# Mutating an antibody Fv against a TRAM domain

The target is the TRAM domain of tRNA-2-methylthio-N(6)-dimethylallyladenosine synthase, a tRNA-modifying enzyme, from Prochlorococcus marinus subsp. pastoris.

Target sequence: QRYLNNIESVLIEGLNPKNNAQMMGRTRTNRLTFVEISKNIEFNYSYGDEINVKITEARSFSLSGQIYK

Starting antibody Fv: VH: QVQLVQSGAEVKKPGSSVKVSCKASGGSSSGGYINWVRQAPGQGLEWMGGILVARGTANYAQKFQGRVTITADKSTSTAYMELSSLRSEDTAVYYCARLRFIVQLGVLYLDVWGQGTTVTVSS VL: QSVLTQPPSASGTPGQRVTISCSGSSSNNDNYSLNWYQQLPGTAPKLLIYDDNKRPSGVPDRFSGSKSGTSASLAISGLQSEDEADYYCAASDIISKYTVFGGGIKLTVL

Backbone model:
């Protein structure tokens, strides 16, 4: 709700085990966030990286979004 | 370039515990995901567990569950491995290594290793 | 848990090509990466090959990896005396983050 369309910093924790097309992590407010994986292999993420994510969906216990450069 | 620097060699008595540190330096801020791998004399590599330094979330090999505790201090980018109830069979070199994850390729590997910490357990 | 099996040793002479094997019992689950590590005598392991056949920067192209079914191979062409080391295959599970090492192969350069 207050997250929708905002840019949030998300700390990478791994892949979504239920959907390997998404990585998952948490915002600085500790919200579980699923992020669509870019097909650009030059842009590498690893554990503990913080990335900017545009929030496209906000649910009760999780957020979803896509990488924002 | 990321480096992992481990604490010095330890000599321990059976029944005691040991805590080895692994400090990440020269790289990104969080320390990443640090694994612990040991190698007894003349033996192969044995995975013990790991930790996401920024979150303090650890996972453990089943063999070590209950005897090993892996912790981290994100302010210093340092991971710790503590092994309790030491026996002579725990004599080994203990390595830390960073687990690298390339999300777009779905690959995992240990890209940077510490120098190793020799732990000797003898009476 | 997966098991990776390697022969205990291999040998070759300078200039030869040697192949080091690794076989595993695995499910049809492709949620793991297969990697190779080199351990020179008295030193820490070092990443040699990742994701079946990829070389990190600084690893010479005379090292090559391959995988077919449950079998993986590391080939070393133009064998040199500094290649005398232990070689470990390893599988790292992308979801659980668990890693299994093979038993290692001691390569002797005669």
């Amino acid at each position: 709700q207050r997250y929708l369309n905002n840019i949030e910093s998300v700390l990478i924790e791994g892949l979504n085990p239920k959907n390997n097309a998404q990585m998952m992590g948490r915002t600085r407010t500790n919200r579980l966030t699923f992020v669509e994986i870019s097909k650009n292999i030059e842009f590498n993420y690893s554990y503990g990286d913080e990335i900017n994510v545009k929030i496209t969906e906000a649910r009760s216990f999780s957020l979803s979004g896509q990488i924002y450069k | 370039q990321v480096q992992l620097v481990q604490s010095g060699a330890e000599v321990k008595k059976p029944g005691s515990s040991v805590k080895v540190s692994c400090k990440a330096s020269g790289g990104s801020s969080s320390g990443g995901y640090i694994n612990w791998v040991r190698q007894a004399p003349g033996q192969g590599l044995e995975w013990m567990g790991g930790i996401l330094v920024a979150r303090g979330t650890a996972n453990y090999a089943q063999k070590f569950q209950g005897r090993v505790t892996i912790t981290a201090d994100k302010s210093t980018s340092t991971a710790y491995m503590e092994l309790s109830s030491l026996r002579s069979e725990d004599t080994a070199v203990y390595y830390c290594a960073r687990l690298r994850f390339i999300v777009q390729l779905g690959v995992l590997y240990l890209d940077v290793w510490g120098q190793g910490t020799t732990v000797t357990v003898s009476s | 848990q997966s098991v990776l099996t390697q022969p205990p040793s291999a040998s070759g002479t300078p200039g030869q090509r040697v192949t080091i094997s690794c076989s595993g019992s695995s499910s049809n689950n492709d949620n793991y990466s297969l990697n190779w590590y080199q351990q020179l005598p008295g030193t820490a392991p070092k990443l040699l090959i990742y994701d079946d056949n990829k070389r990190p920067s600084g690893v010479p192209d005379r090292f090559s990896g391959s995988k077919s079914g449950t079998s993986a191979s590391l080939a070393i062409s133009g064998l040199q005396s500094e290649d005398e080391a232990d070689y470990y295959c390893a599988a790292s599970d992308i979801i659980s983050k668990y890693t299994v090492f093979g038993g290692g192969i001691k390569l002797t350069v005669l």

Residues are numbered sequentially along each chain, not by an antibody scheme. The site on the target includes a strand carrying L11, E13, G14 and L15, and a loop carrying F43, Y45, S46 and Y47. Target Y47 is surrounded by side chains from both antibody chains.

All structures here are modeled, so read every effect on binding as a prediction, not a measurement. Each round mutates the best design so far, called the template.

## Round 1: light-chain N31H/I95L

Light-chain N31, in CDR-L1, grazes target N20, while I95, in CDR-L3, rests against target L15 and P17. Our model estimates that the pair leaves binding about the same, so the template stays. H31 forms a hydrogen bond to target N20, and L95 keeps P17 but loses L15. The gain and loss may cancel, or both may matter little.

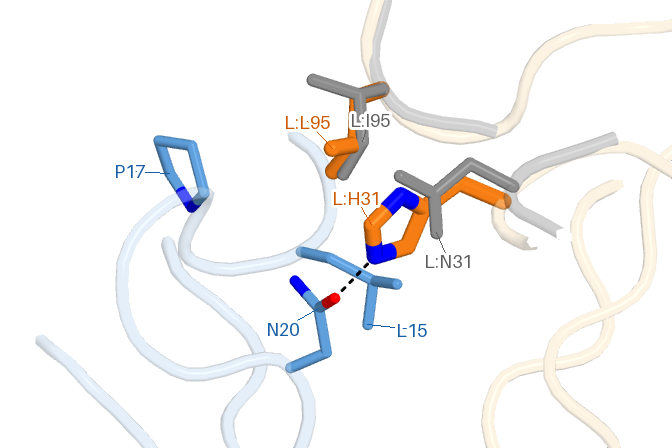
Light-chain N31H/I95L near target L15, P17 and N20, with old side chains gray, new ones orange and target residues blue. Dashes in these pictures mark polar contacts in a single prediction; the description keeps to bonds found in a majority of the models.

## Round 2: heavy-chain R55L

In CDR-H2, R55 lies against target L11, forms a salt bridge with E13 and hydrogen-bonds to N30, though it sits near the positive R26. The binder bearing R55L is predicted to stick less well than the template and is dropped. Leucine still touches target L11 and E13 but makes neither polar bond. Those bonds probably outweigh any repulsion from R26.

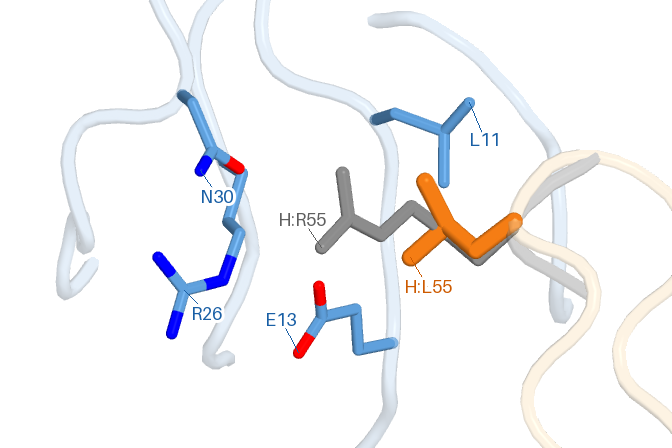
Heavy-chain R55L with target L11, E13, R26 and N30.

## Round 3: heavy-chain F101L

F101, in CDR-H3, covers target G14, L15 and Y47 and makes a backbone hydrogen bond to S46. If F101L is tested, it is expected to come out ahead, and it becomes the template. Leucine keeps all these contacts, although light-chain I94 eases away from target L15. A smaller, more flexible side chain may fit more comfortably, but the contacts alone do not explain the gain.

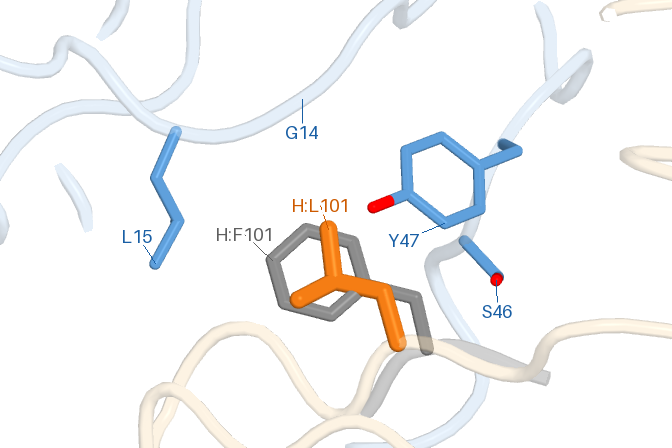
Heavy-chain F101L with target G14, L15, S46 and Y47.

## Round 4: heavy-chain V103M/L108Y

Within CDR-H3, V103 meets target L15, M23 and Y45, and L108 leans on target Y47. In the model, the pair seems to diminish affinity sharply, and it is discarded. M103 adds contacts with target G14 and S46, while Y108 finds no stable partner. Lost packing around Y47 is a plausible cause, though the two mutations cannot be separated.

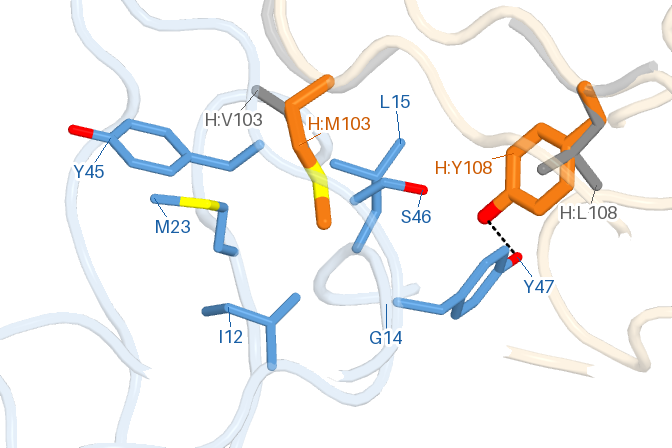
Heavy-chain V103M/L108Y with target G14, L15, M23, Y45, S46 and Y47.

## Round 5: heavy-chain V103Y

The same valine, touching target L15, M23 and Y45, now changes alone. Against the target, V103Y makes for a worse predicted binder, so valine stays. Tyrosine reaches target I37 and F43 but gives up Y45, and light-chain I94 regains target L15. The ring may be too bulky for this hydrophobic patch, despite its wider reach.

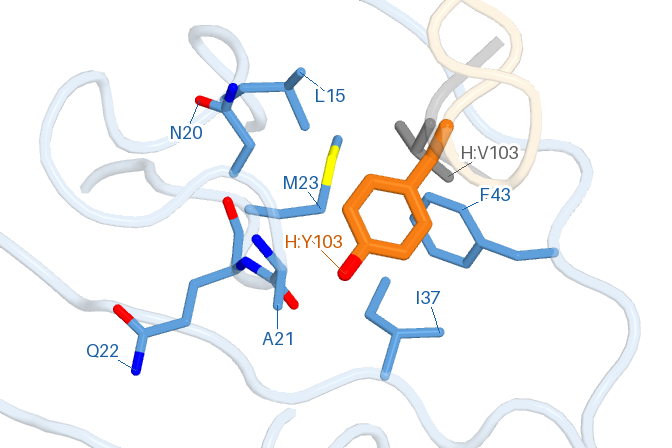
Heavy-chain V103Y with target L15, M23, I37 and F43.

## Round 6: heavy-chain G32Y

G32, in CDR-H1, only brushes target Y47. Taken on its own, G32Y appears to disfavor modeled binding strongly, and it is not kept. The tyrosine makes no lasting target contact. New hydrogen bonds appear elsewhere, but heavy-chain L101 loses target L15, suggesting that a large residue in place of glycine disturbs the neighboring loops.

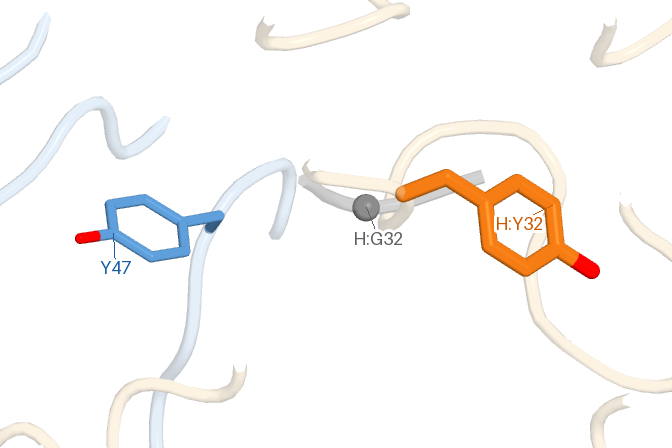
Heavy-chain G32Y with target Y47.

## Round 7: heavy-chain R100K

R100, in CDR-H3, lies against target S46. Our model estimates that R100K makes little difference to binding, and the template keeps arginine. Lysine retains the positive charge but hardly reaches S46, so that contact probably contributes little.

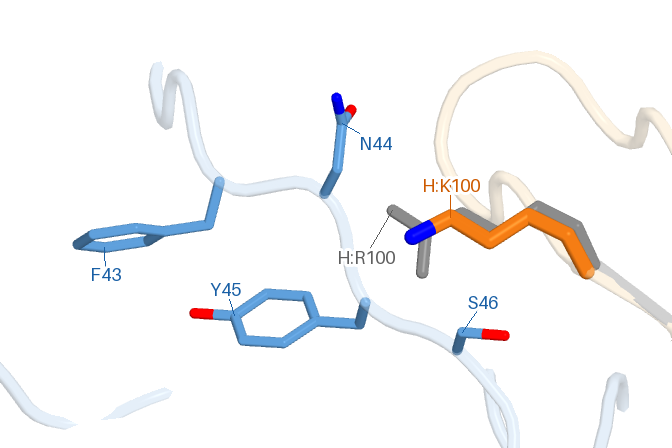
Heavy-chain R100K with target F43, N44, Y45 and S46.

## Round 8: heavy-chain L99E

L99, in CDR-H3, is part of the group around target Y47. The binder bearing L99E is predicted to stick far worse than the template and is set aside. Glutamate still touches Y47 and even hydrogen-bonds to it, but heavy-chain L108 loses its contact with that residue. Partly burying a charge likely costs more than the hydrogen bond returns.

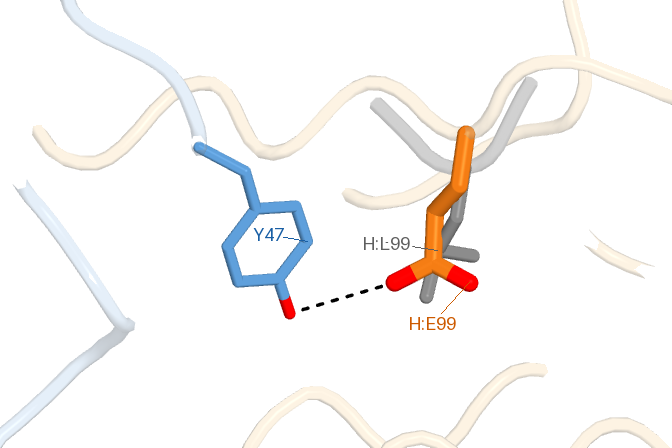
Heavy-chain L99E with target Y47.

## Round 9: heavy-chain V103Y/G106A

V103 sits on target L15, M23 and Y45, while its CDR-H3 neighbor G106 skims L15. If this pair is tested, it is expected to fall behind the template, which stands. Y103 gains target I37 and F43, this time losing L15, and A106 remains at the fringe. The result resembles V103Y alone, so alanine offers no evident rescue.

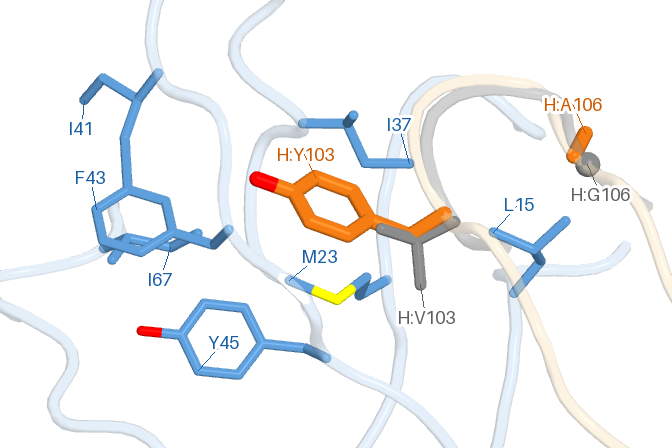
Heavy-chain V103Y/G106A with target L15, M23, I37, F43 and Y45.

## Round 10: heavy-chain L52I/L99I

L52, in CDR-H2, spans target E13 and Y47, and L99 also touches Y47. The pair seems to diminish computed affinity greatly, and both leucines stay. The model cannot place this variant reliably, so there are no new contacts to interpret. Isoleucine branches closer to the backbone than leucine, which may spoil the fit at either position.

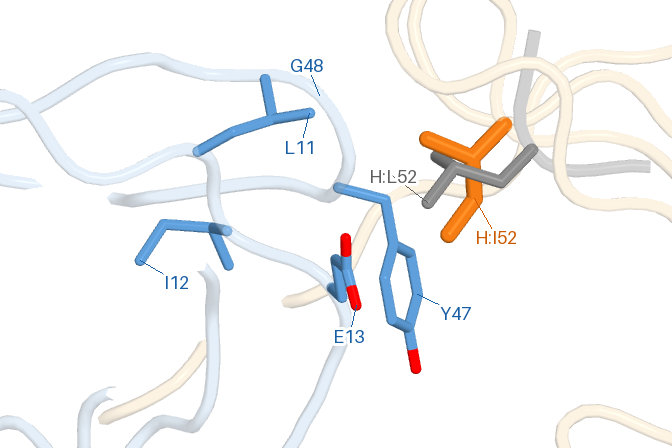
Heavy-chain L52I with target L11, E13, Y47 and G48.

## Round 11: heavy-chain L52V

Here L52, with its contacts to target E13 and Y47, changes alone. L52V makes for a far worse predicted binder and is dropped. Again, no dependable bound arrangement emerges. Valine is hydrophobic but shorter and branched near the backbone, so this position probably depends on leucine's reach and shape.

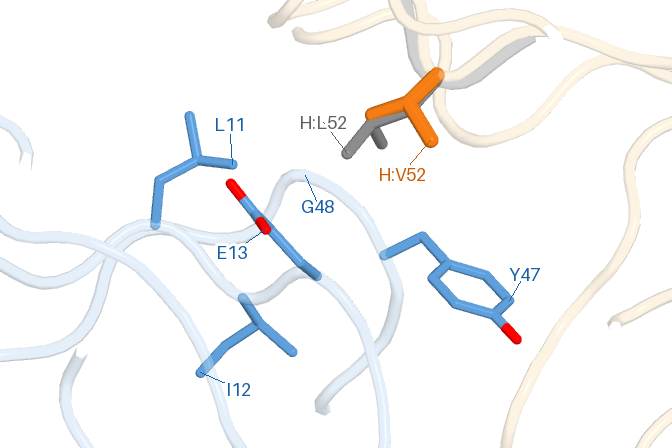
Heavy-chain L52V, laid onto the template's pose, with target L11, E13, Y47 and G48.

## Round 12: light-chain I95L

In the current template, I95 rests on target P17. Taken on its own, I95L appears roughly neutral for predicted binding and is not adopted. Leucine keeps P17, while light-chain N31 gains a hydrogen bond to target N20 and light-chain I94 regains target L15. Either aliphatic shape seems acceptable here.

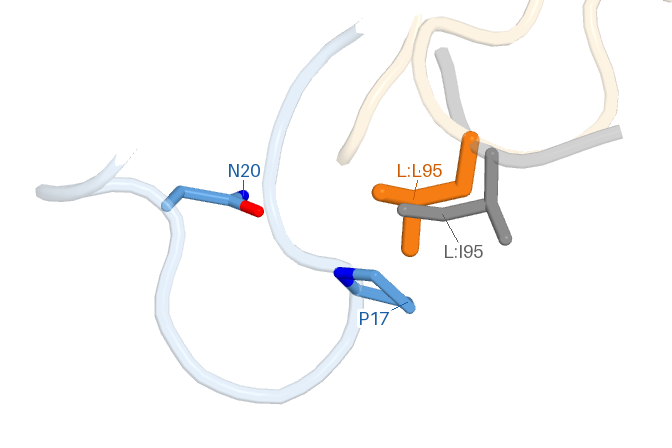
Light-chain I95L with target P17 and N20.

## Round 13: heavy-chain Y33I/L99Y

Y33, in CDR-H1, and L99 both press against target Y47. Our model estimates that the pair greatly diminishes binding, so the template is unchanged. Both new residues touch Y47, and light-chain K97 gains a hydrogen bond to the target E13 backbone, but heavy-chain L101 loses target G14 and L15. Relocating the aromatic ring may push CDR-H3 away from the strand.

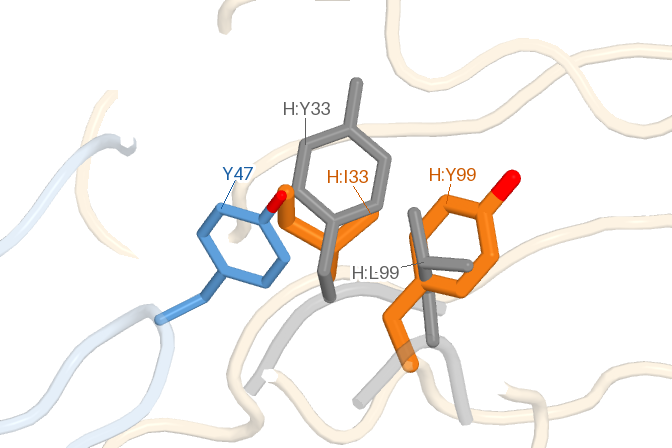
Heavy-chain Y33I/L99Y with target Y47.

## Round 14: light-chain I94P

I94, in CDR-L3, makes only glancing contact with target L15. The binder bearing I94P is predicted to stick better than the template and replaces it. Proline just grazes target L15 and Y47, so direct contacts do not explain the gain. Its ring restricts the backbone and may hold the loop in a useful shape.

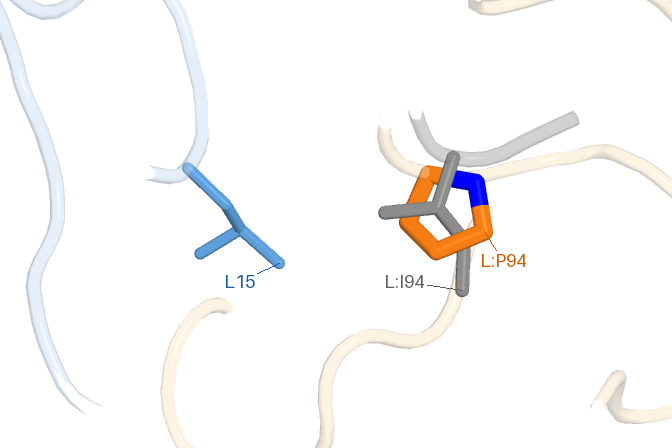
Light-chain I94P with target L15.

## Round 15: heavy-chain L52W/Q104W

L52 touches target E13 and Y47, and Q104, in CDR-H3, lies against target I37 and F43. If the double mutation is tested, it is expected to come out far behind the template, and it is discarded. Its placement on the target is uncertain. Crowding by tryptophan is plausible, but neither mutation can be blamed alone.

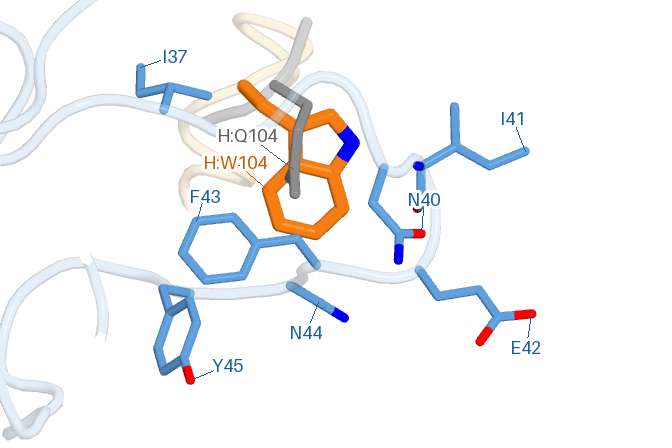
Heavy-chain Q104W with target I37, N40, I41, F43 and Y45.

## Round 16: heavy-chain L52N

A polar residue of similar size now replaces the leucine between target E13 and Y47. L52N seems to cut predicted affinity sharply, and leucine stays. Asparagine hydrogen-bonds to the E13 backbone but loses the packing. Heavy-chain A54 and L108 and light-chain I95 also lose their contacts with target L11, Y47 and P17, respectively. Leucine here probably helps seat the wider interface.

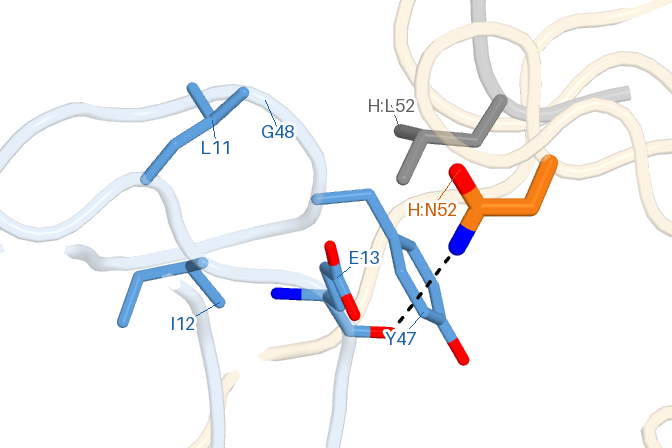
Heavy-chain L52N with target L11, E13, Y47 and G48.

## Round 17: heavy-chain G106R/L108N

In CDR-H3, G106 scarcely reaches target L15, and L108 rests on target Y47. Against the target, G106R/L108N makes for a better predicted binder, and both mutations are kept. R106 extends along target L15 and N20 and hydrogen-bonds to the N20 backbone. N108 stays against target Y47 and adds a hydrogen bond to it. Elsewhere, heavy-chain Q104 gains a hydrogen bond to the target S38 backbone, and light-chain P94 settles onto target L15. Adding polar bonds while preserving packing likely helps, though the share of each mutation is unknown.

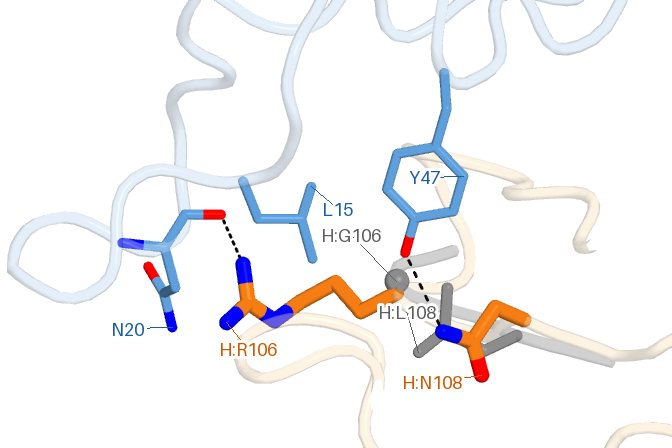
Heavy-chain G106R/L108N with target L15, N20 and Y47.

## The resulting design

The best design carries heavy-chain F101L/G106R/L108N and light-chain I94P. It is predicted to bind far better than the starting Fv, and its interface is modeled with confidence.

Final sequence: VH: QVQLVQSGAEVKKPGSSVKVSCKASGGSSSGGYINWVRQAPGQGLEWMGGILVARGTANYAQKFQGRVTITADKSTSTAYMELSSLRSEDTAVYYCARLRLIVQLRVNYLDVWGQGTTVTVSS VL: QSVLTQPPSASGTPGQRVTISCSGSSSNNDNYSLNWYQQLPGTAPKLLIYDDNKRPSGVPDRFSGSKSGTSASLAISGLQSEDEADYYCAASDPISKYTVFGGGIKLTVL

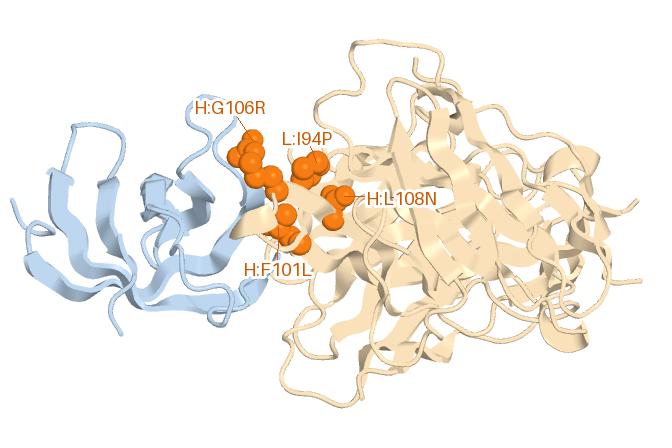
The whole final complex, with the target pale blue, the binder pale orange and side chains that differ from the start as orange spheres.

## What this target wants from a binder

The predictions favor a closely fitted, largely hydrophobic surround for target Y47, built from heavy-chain Y33, L52, L99 and L101 and light-chain K97. Heavy-chain 52 calls for leucine, since valine and asparagine each bring a large predicted loss. Leucine is also preferred over glutamate at heavy-chain 99 and over phenylalanine at 101.

Around this core, they favor arginine at heavy-chain 55 to pair with target E13, and a compact valine at heavy-chain 103 against target L15 and M23. Heavy-chain R106 and N108 are favored as a pair, combining packing with hydrogen bonds to target N20 and Y47. Proline suits light-chain 94, while light-chain 95 and heavy-chain 100 tolerate conservative swaps.

The predictions argue against tyrosine at heavy-chain 32 or 103, a negative charge at heavy-chain 99, and hydrogen bonds gained at the expense of packing around target Y47.